# Reshaping an antibody against a glutaredoxin-like protein

The starting design is an antibody Fv that sits across helices, loops and a strand of a glutaredoxin-like protein from Ustilaginales. All structures and binding outcomes here are computed, not measured.

Target: MRLTQSLLNAVRSASKPAQLMLYTGTDCQLCDVMKIEIQKVALTHPIQLSTYNIRDDSLPDVQHWRRRYQYDIPVLHLDGNGRF

Starting design: VH: EVKLHQSGAELVNPGASVKISCKAPGYGFSSYLIEWVKQRPGHGLEWIGEIWAGFELINYNEKFKDKATFTADTSSNTAYMQLSSLTSDDSAVYYCAKLAYNYWGQGTTVTVSS VL: DIELTQSPSSMYASLGERVTITCKASQDISNYVNWFQQKPGKSPKTLIYHTSKLKDGVPSRFSGSGSGQDYSLIISSLEFEDMGIYYCLQAKKRPLTFGGGTKLELK

Folding the sequences together gives this model.
């Protein structure tokens, strides 16, 4: 698994700070692993990270993102572009 | 605004506690990692730890785990570090930083009287 | 903990001189290195992040290089405003650790 290196490669050409959105869910172990990897990169690259919990029924438009990603979380968008 | 503003200098008695603030005006306070650093005269820089408020994620340098406590108030865009049981070794300048140290606070001088 | 040894601990240099400051880690830090400059009474200022990336607004005479355990900050032609203390930081492994600093003074 080369998650940290892939993220490092992606943020090199991103905006500064890189704008990350992590689509996550409650009780998602892989999402926790992704957060740890993002944290490592944030120590040497400027990053802003927001999260969207697709399992939180109170969020507007959550049914759209749940339908799209419910079998794929964690999903990471960089500068509005999907990928991981 | 990407600058960090820290609370003012403190002169305190041994055994007391102090709480240093670090305000990051602007949007997205909870979306980035805040670092805390100590600098004693003639001793360079020491990493105390870090907080990422949006993830309730805190890491302490083991050396400081019984000395420093990090909290944050996302409604006011302010991170806090409380230093407890102060001794003369705690007399230092304390900094906060964000976005991979690209922005630093102006520093808070803590002086522990003898 | 990963120790960082900066060399030299202090130096004198002339305007226009090429200056090299080194940072040697006790183990591989995989390019997780940031470099800072600090002037008296001021906060540290980031120059270089992740070994070689120049922070926006930092003069192009500053550069960084290295790999594994050995890293360098280079000032290609020293200017008067470059006087101060320089620090490296490793961010590979917690706890994060700083080098001891290099004081750069005008000859």
């Amino acid at each position: 698994m080369r998650l940290t290196q892939s993220l490092l490669n992606a943020v090199r050409s991103a905006s500064k700070p890189a704008q990350l959105m992590l689509y996550t869910g409650t009780d998602c172990q892989l999402c926790d692993v992704m957060k740890i990897e993002i944290q490592k990169v944030a120590l040497t690259h400027p990053i802003q990270l927001s999260t969207y919990n697709i399992r939180d029924d109170s969020l507007p438009d959550v049914q759209h993102w749940r339908r799209r990603y419910q079998y794929d979380i964690p999903v990471l968008h960089l500068d509005g572009n999907g990928r991981f | 605004e990407v600058k960090l503003h820290q609370s003012g200098a403190e002169l305190v008695n041994p055994g007391a506690s102090v709480k240093i603030s670090c305000k990051a005006p602007g949007y997205g306070f909870s979306s980035y990692l805040i670092e805390w650093v100590k600098q004693r005269p003639g001793h360079g820089l020491e990493w105390i730890g870090e907080i990422w408020a949006g993830f309730e994620l805190i890491n302490y340098n083991e050396k400081f785990k019984d000395k420093a406590t990090f909290t944050a108030d996302t409604s006011s865009n302010t991170a806090y570090m409380q230093l407890s049981s102060l001794t003369s070794d705690d007399s230092a300048v304390y900094y906060c930083a964000k976005l991979a140290y690209n922005y630093w606070g102006q520093g808070t001088t803590v002086t522990v009287s003898s | 903990d990963i120790e960082l040894t900066q060399s030299p601990s202090s130096m004198y240099a002339s305007l226009g001189e090429r200056v090299t400051i080194t940072c040697k880690a006790s183990q591989d830090i995989s390019n997780y290195v940031n470099w800072f400059q600090q002037k008296p009474g001021k906060s540290p200022k980031t120059l270089i992040y992740h070994t070689s990336k120049l922070k926006d607004g930092v003069p192009s005479r500053f550069s960084g290089s290295g790999s594994g355990q050995d890293y360098s900050l280079i000032i290609s032609s020293l200017e008067f405003e470059d006087m101060g203390i320089y620090y490296c930081l490793q961010a590979k492994k917690r706890p994060l650790t700083f080098g001891g600093g290099t004081k750069l003074e005008l000859k």

Numbering runs sequentially along each chain. Antibody residues are marked heavy or light; unmarked residues are the target's.

Heavy CDR-H1 meets the strand at Gln48 and Leu49, CDR-H2 covers Gln39, Ala42 and Leu49, and CDR-H3 lies against Pro17 and Pro46. The light chain gathers around Leu43, Thr44 and His45. Each variant is compared with the working design, the best so far.

## Variant 1

Q: Heavy Tyr32 touches Gln48, heavy Leu57 touches Gln39, and heavy Leu99 meets Pro17 and Pro46. What do heavy Y32F, L57Y and L99I do?

A: They come out far behind in the prediction, with no reliable placement on the target. The lost hydroxyl, added ring or shifted branch could each be responsible.

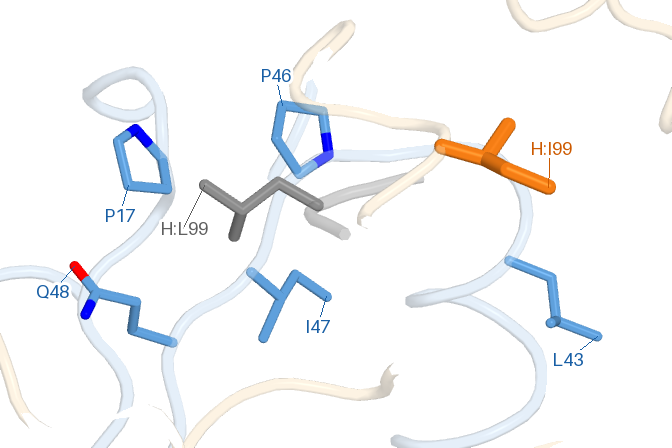
Heavy L99I, overlaid on the earlier pose near Pro17 and Pro46, with the old side chain gray, the new one orange and target residues blue. Throughout, dashed lines are the polar contacts of just the one model drawn; the description keeps to bonds found in a majority of the models.

## Variant 2

Q: Heavy Tyr32 rests against Gln48, and light Ala91 against Leu43. How do heavy Y32N and light A91S fare?

A: The prediction puts them far behind and cannot settle on a binding position. Losing the aromatic ring may matter, but neither change is tested alone.

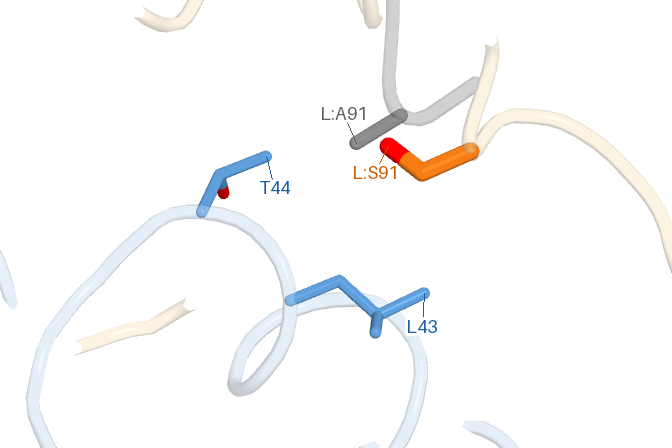
Light A91S beside Leu43 and Thr44.

## Variant 3

Q: Heavy Ser31 hydrogen-bonds to Gln48 and pairs backbones with Leu49, while light Lys53 in CDR-L2 grazes Arg12. What follows from heavy S31T and light K53Y?

A: The pair comes out ahead in the prediction and becomes the working design. Heavy Thr31 keeps serine's bonds, and light Tyr53 hydrogen-bonds to Arg12 and lies against it and His45. Replacing a positive charge near arginine plausibly helps, though the credit is shared and some Leu43 contact is lost.

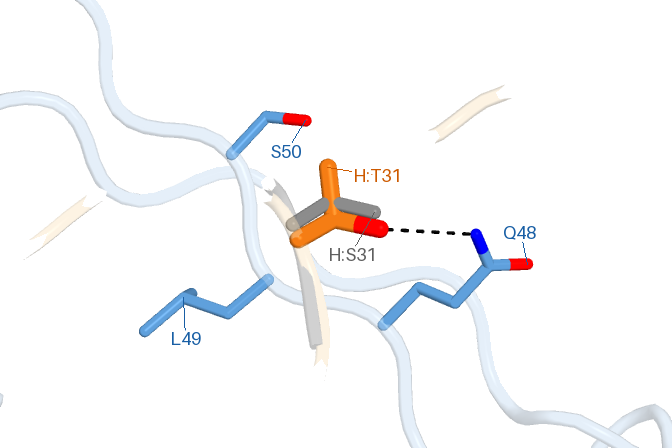
Heavy S31T beside Gln48, Leu49 and Ser50.

## Variant 4

Q: Heavy Glu50 only brushes Leu43, while light Tyr53 engages Arg12 and His45. What about heavy E50M with light Y53A?

A: This variant falls far behind in the prediction, its placement uncertain. Alanine can supply neither tyrosine's ring nor its hydrogen bond, though the methionine may also hurt.

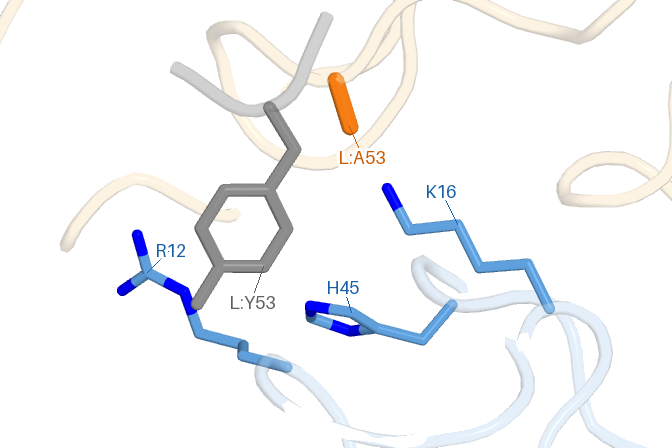
Light Y53A near Arg12, Lys16 and His45.

## Variant 5

Q: Heavy Tyr101 skims Leu43, and light Tyr53 hydrogen-bonds to Arg12. Where do heavy Y101K and light Y53F land?

A: Far behind in the prediction, without a dependable pose. The missing hydroxyl at light 53 or the new charge in CDR-H3 could explain it.

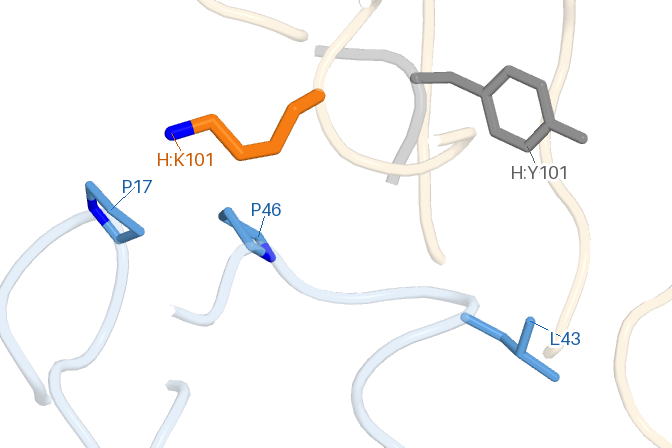
Heavy Y101K near Pro17, Leu43 and Pro46.

## Variant 6

Q: Heavy Leu99 lies against Pro17 and Pro46. What does heavy L99R do alone?

A: It comes out far behind in the prediction, and no trustworthy complex emerges. A long, charged side chain probably fits poorly against the proline rings.

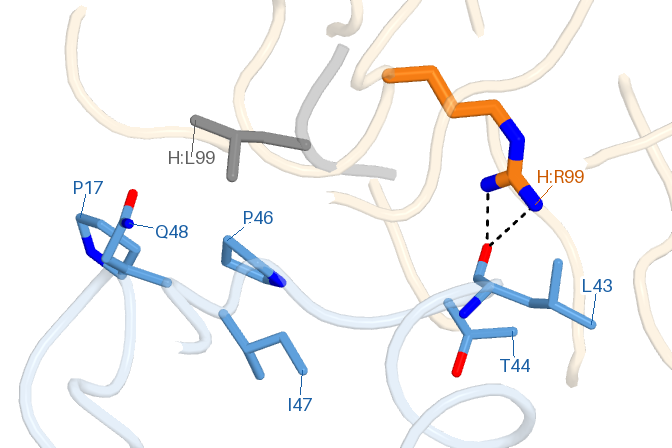
Heavy L99R near Pro17, Pro46 and Gln48.

## Variant 7

Q: Heavy Thr31 hydrogen-bonds to Gln48 and pairs backbones with Leu49. How does heavy T31I compare?

A: The prediction places it behind. Isoleucine keeps the backbone bond and touches both residues, but loses the hydrogen bond to Gln48. A small hydroxyl-bearing side chain seems to suit this strand better.

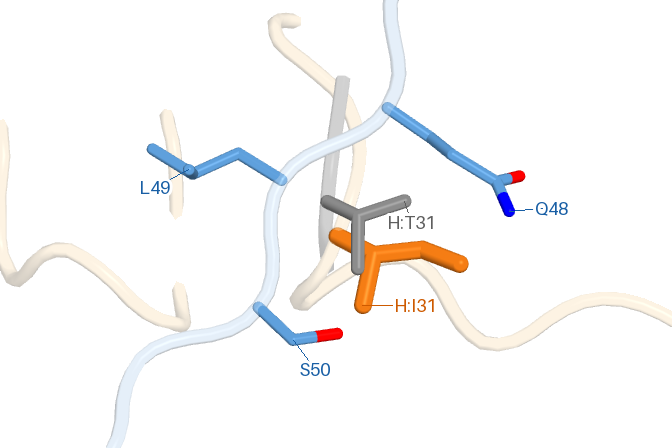
Heavy T31I beside Gln48, Leu49 and Ser50.

## Variant 8

Q: Heavy Phe55 in CDR-H2 contacts Lys35, Leu49 and Thr51. What happens with heavy F55L?

A: Leucine comes out ahead in the prediction and joins the working design. It keeps Lys35 and Leu49 but gives up Thr51. A smaller hydrophobic group may fit more easily, though the contacts alone do not explain the gain.

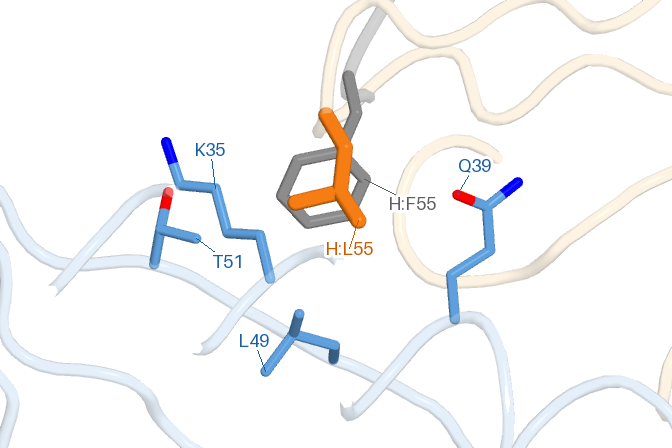
Heavy F55L among Lys35, Gln39, Leu49 and Thr51.

## Variant 9

Q: Heavy Leu33 now only grazes Gln39, Ala42 and Leu43, and light Ser52 has no lasting target contact. What do heavy L33F and light S52D bring?

A: They move ahead in the prediction, and both are carried forward. Heavy Phe33 rests on Leu43, perhaps filling space that leucine leaves open. Light Asp52 makes no stable contact here, and other contacts shift, so the gain cannot be assigned to either change.

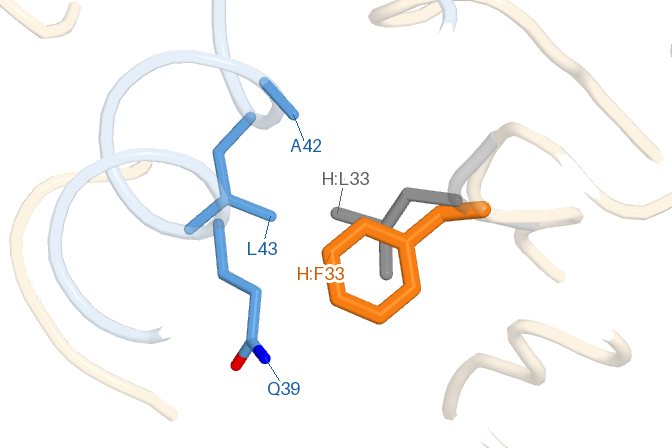
Heavy L33F beside Gln39, Ala42 and Leu43.

## Variant 10

Q: Heavy Leu55 now touches Gln39, and light Tyr53 leans on and hydrogen-bonds to Arg12. How do heavy L55I and light Y53R fare?

A: The prediction leaves them far behind, with no convincing docking. Arginine may repel Arg12, although isoleucine's different branching could contribute.

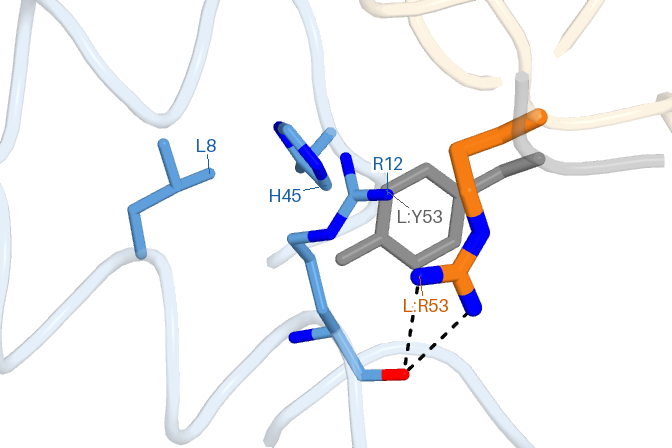
Light Y53R near Leu8, Arg12 and His45.

## Variant 11

Q: Light Tyr49, a framework residue, lies against His45 and Pro46. What does light Y49F do?

A: It comes out far behind in the prediction. The ring now meets Arg12, Thr44 and Pro46, while the heavy chain loses hydrogen bonds to Gln48 and its Leu99 leaves Pro17. The hydroxyl may help align the whole interface, despite making no target hydrogen bond in the working design.

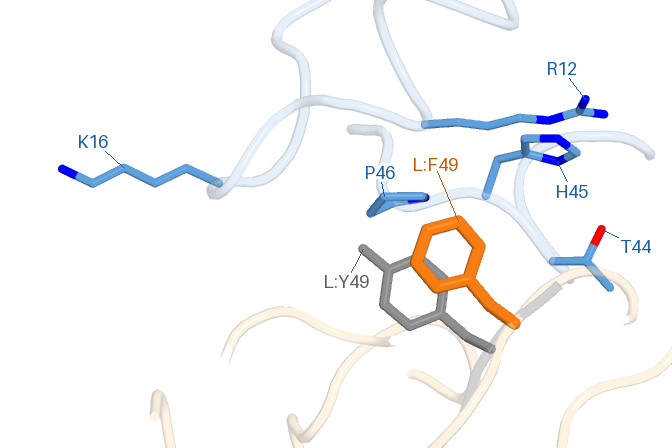
Light Y49F among Arg12, Thr44, His45 and Pro46.

## Variant 12

Q: Heavy Gly28 is just within reach of Gln48, and heavy Ala100 sits against Thr44 and His45. What follows from heavy G28T and A100V?

A: Together they drop far behind in the prediction, which finds no secure placement. Both add branched bulk, which could crowd the target or distort a loop.

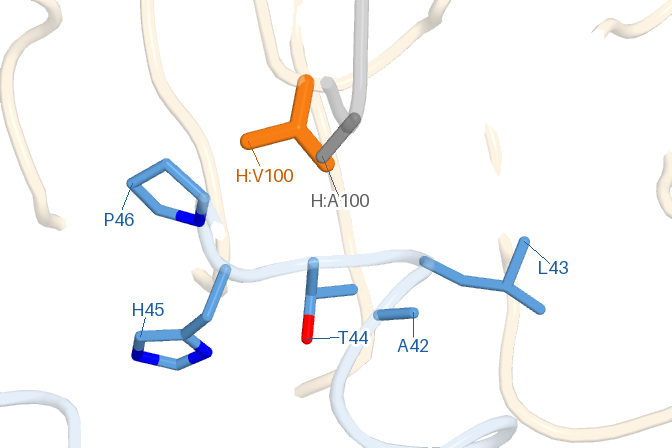
Heavy A100V beside Thr44, His45 and Pro46.

## Variant 13

Q: Light Asn34 in CDR-L1 touches Thr44, and light Tyr53 engages Arg12. What about light N34R with Y53R?

A: This pair ends up far behind in the prediction, its binding position unresolved. Extra positive charge near Arg12 and crowding at Thr44 are both plausible causes.

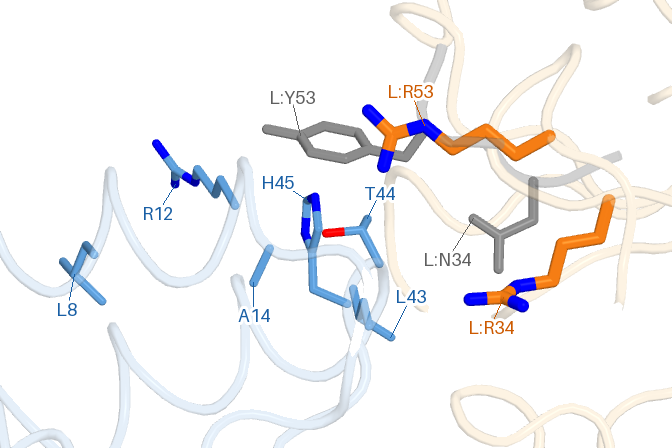
Light N34R and Y53R with Arg12, Leu43, Thr44 and His45.

## Variant 14

Q: Heavy Leu99 contacts Pro17 and Pro46, light Leu54 stays clear of the target, and light Ala91 touches Leu43. What do heavy L99Q, light L54D and light A91S do?

A: They come out ahead in the prediction, and all enter the working design. Heavy Gln99 keeps both prolines and adds a hydrogen bond to Gln48, suggesting that a neutral polar tip fits where arginine does not. Light Asp54 grazes Lys16, light Ser91 stays on Leu43, and light Asn34 gains hydrogen bonds to Thr44. No single change can claim the gain.

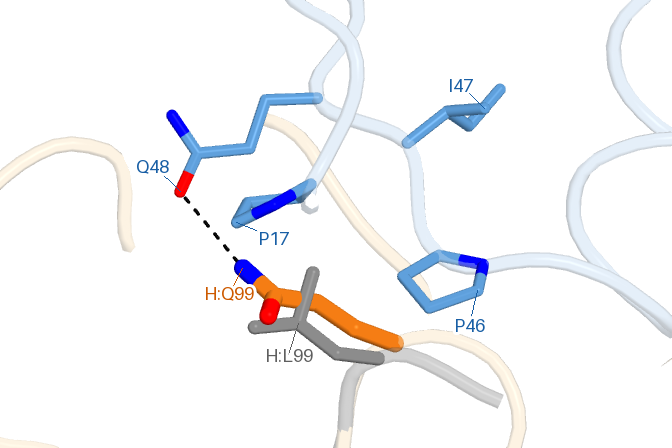
Heavy L99Q among Pro17, Pro46, Ile47 and Gln48.

## Variant 15

Q: Heavy Leu55 touches Gln39, and light Tyr32 lies against Lys40 and Thr44. Where do heavy L55Y and light Y32Q land?

A: In the prediction they finish far behind. Heavy Tyr55 reaches Lys35, Leu49 and Thr51, as phenylalanine does in the starting design. Light Gln32 hydrogen-bonds to Gln5 and Thr44 but leaves Lys40, and light Asn34 loses its bond to the Thr44 backbone. The new contacts may come at the cost of a shifted fit.

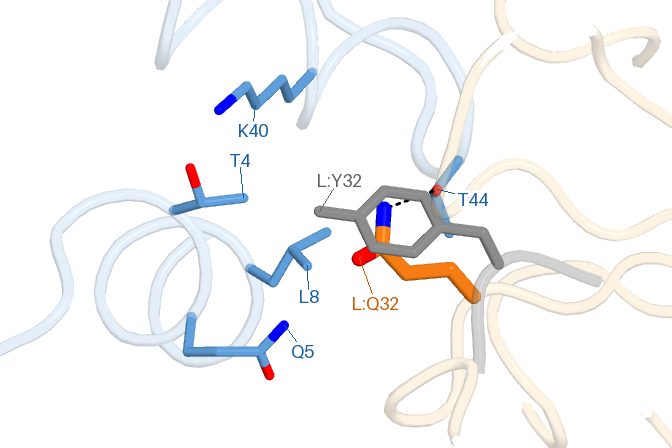
Light Y32Q near Gln5, Leu8, Lys40 and Thr44.

## Variant 16

Q: Heavy Tyr32 rests on Gln48, and light Asn34 hydrogen-bonds to the side chain and backbone of Thr44. How do heavy Y32F and light N34F compare?

A: They come out far behind in the prediction. Heavy Phe32 only brushes Ile47 and Gln48, while light Phe34 touches Leu43 and Thr44 without asparagine's bonds. Hydrophobic contact seems a poor substitute, though the two effects cannot be separated.

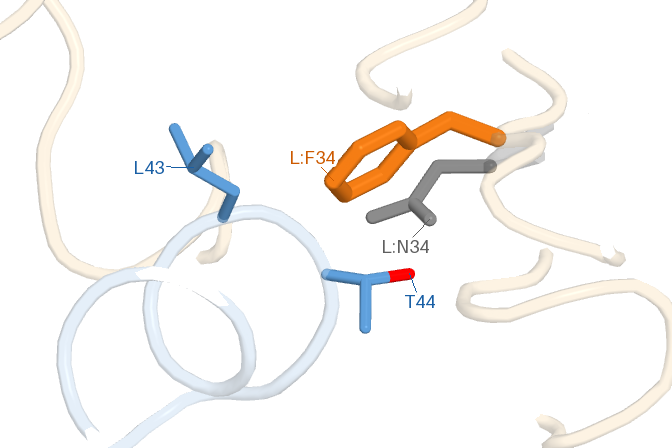
Light N34F beside Leu43 and Thr44.

## The final design

Variant 14 is the best overall, far ahead of the start in the prediction and with a confidently modelled interface. It carries heavy S31T, L33F, F55L and L99Q, and light S52D, K53Y, L54D and A91S. In this model, light Asp52 forms a salt bridge with Arg12, light Tyr53 hydrogen-bonds to the Leu8 backbone, and heavy Thr31 touches Gln48 without hydrogen-bonding to it.

Final design: VH: EVKLHQSGAELVNPGASVKISCKAPGYGFSTYFIEWVKQRPGHGLEWIGEIWAGLELINYNEKFKDKATFTADTSSNTAYMQLSSLTSDDSAVYYCAKQAYNYWGQGTTVTVSS VL: DIELTQSPSSMYASLGERVTITCKASQDISNYVNWFQQKPGKSPKTLIYHTDYDKDGVPSRFSGSGSGQDYSLIISSLEFEDMGIYYCLQSKKRPLTFGGGTKLELK

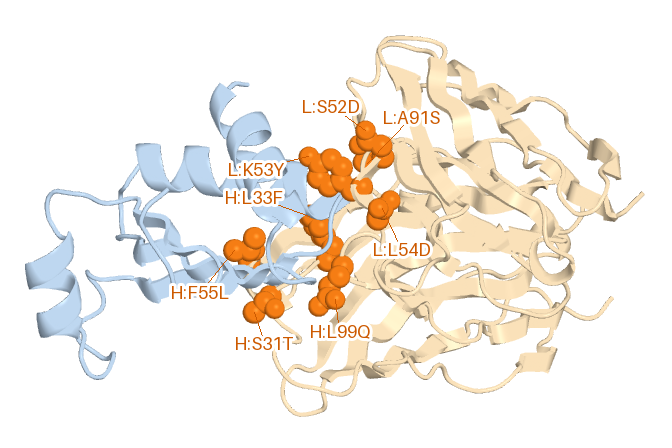
The final complex, with the target pale blue, the antibody pale orange and side chains that differ from the start as orange spheres.

## What this target wants

Along the Gln48 and Leu49 strand, the predictions favor threonine over isoleucine at heavy 31, with tyrosine retained at heavy 32. Around Gln39, Ala42 and Leu43 they favor hydrophobic cover from heavy Phe33, Trp52 and Leu57, with leucine rather than a ring at heavy 55. Pro17 and Pro46 suit an uncharged heavy 99, such as glutamine, beside a small heavy Ala100.

At Thr44 and His45, the favored design keeps light Tyr32, Tyr49 and His50, with light Asn34 supplying hydrogen bonds. Near Arg12 and Lys16 it uses light Tyr53 flanked by aspartates.

The clearest things to avoid are arginine at heavy 99 and loss of the light Tyr49 hydroxyl, each tested alone. The predictions also disfavor positive charge at light 53 and bulk at light 34 or heavy 100, though that evidence comes only from combined changes.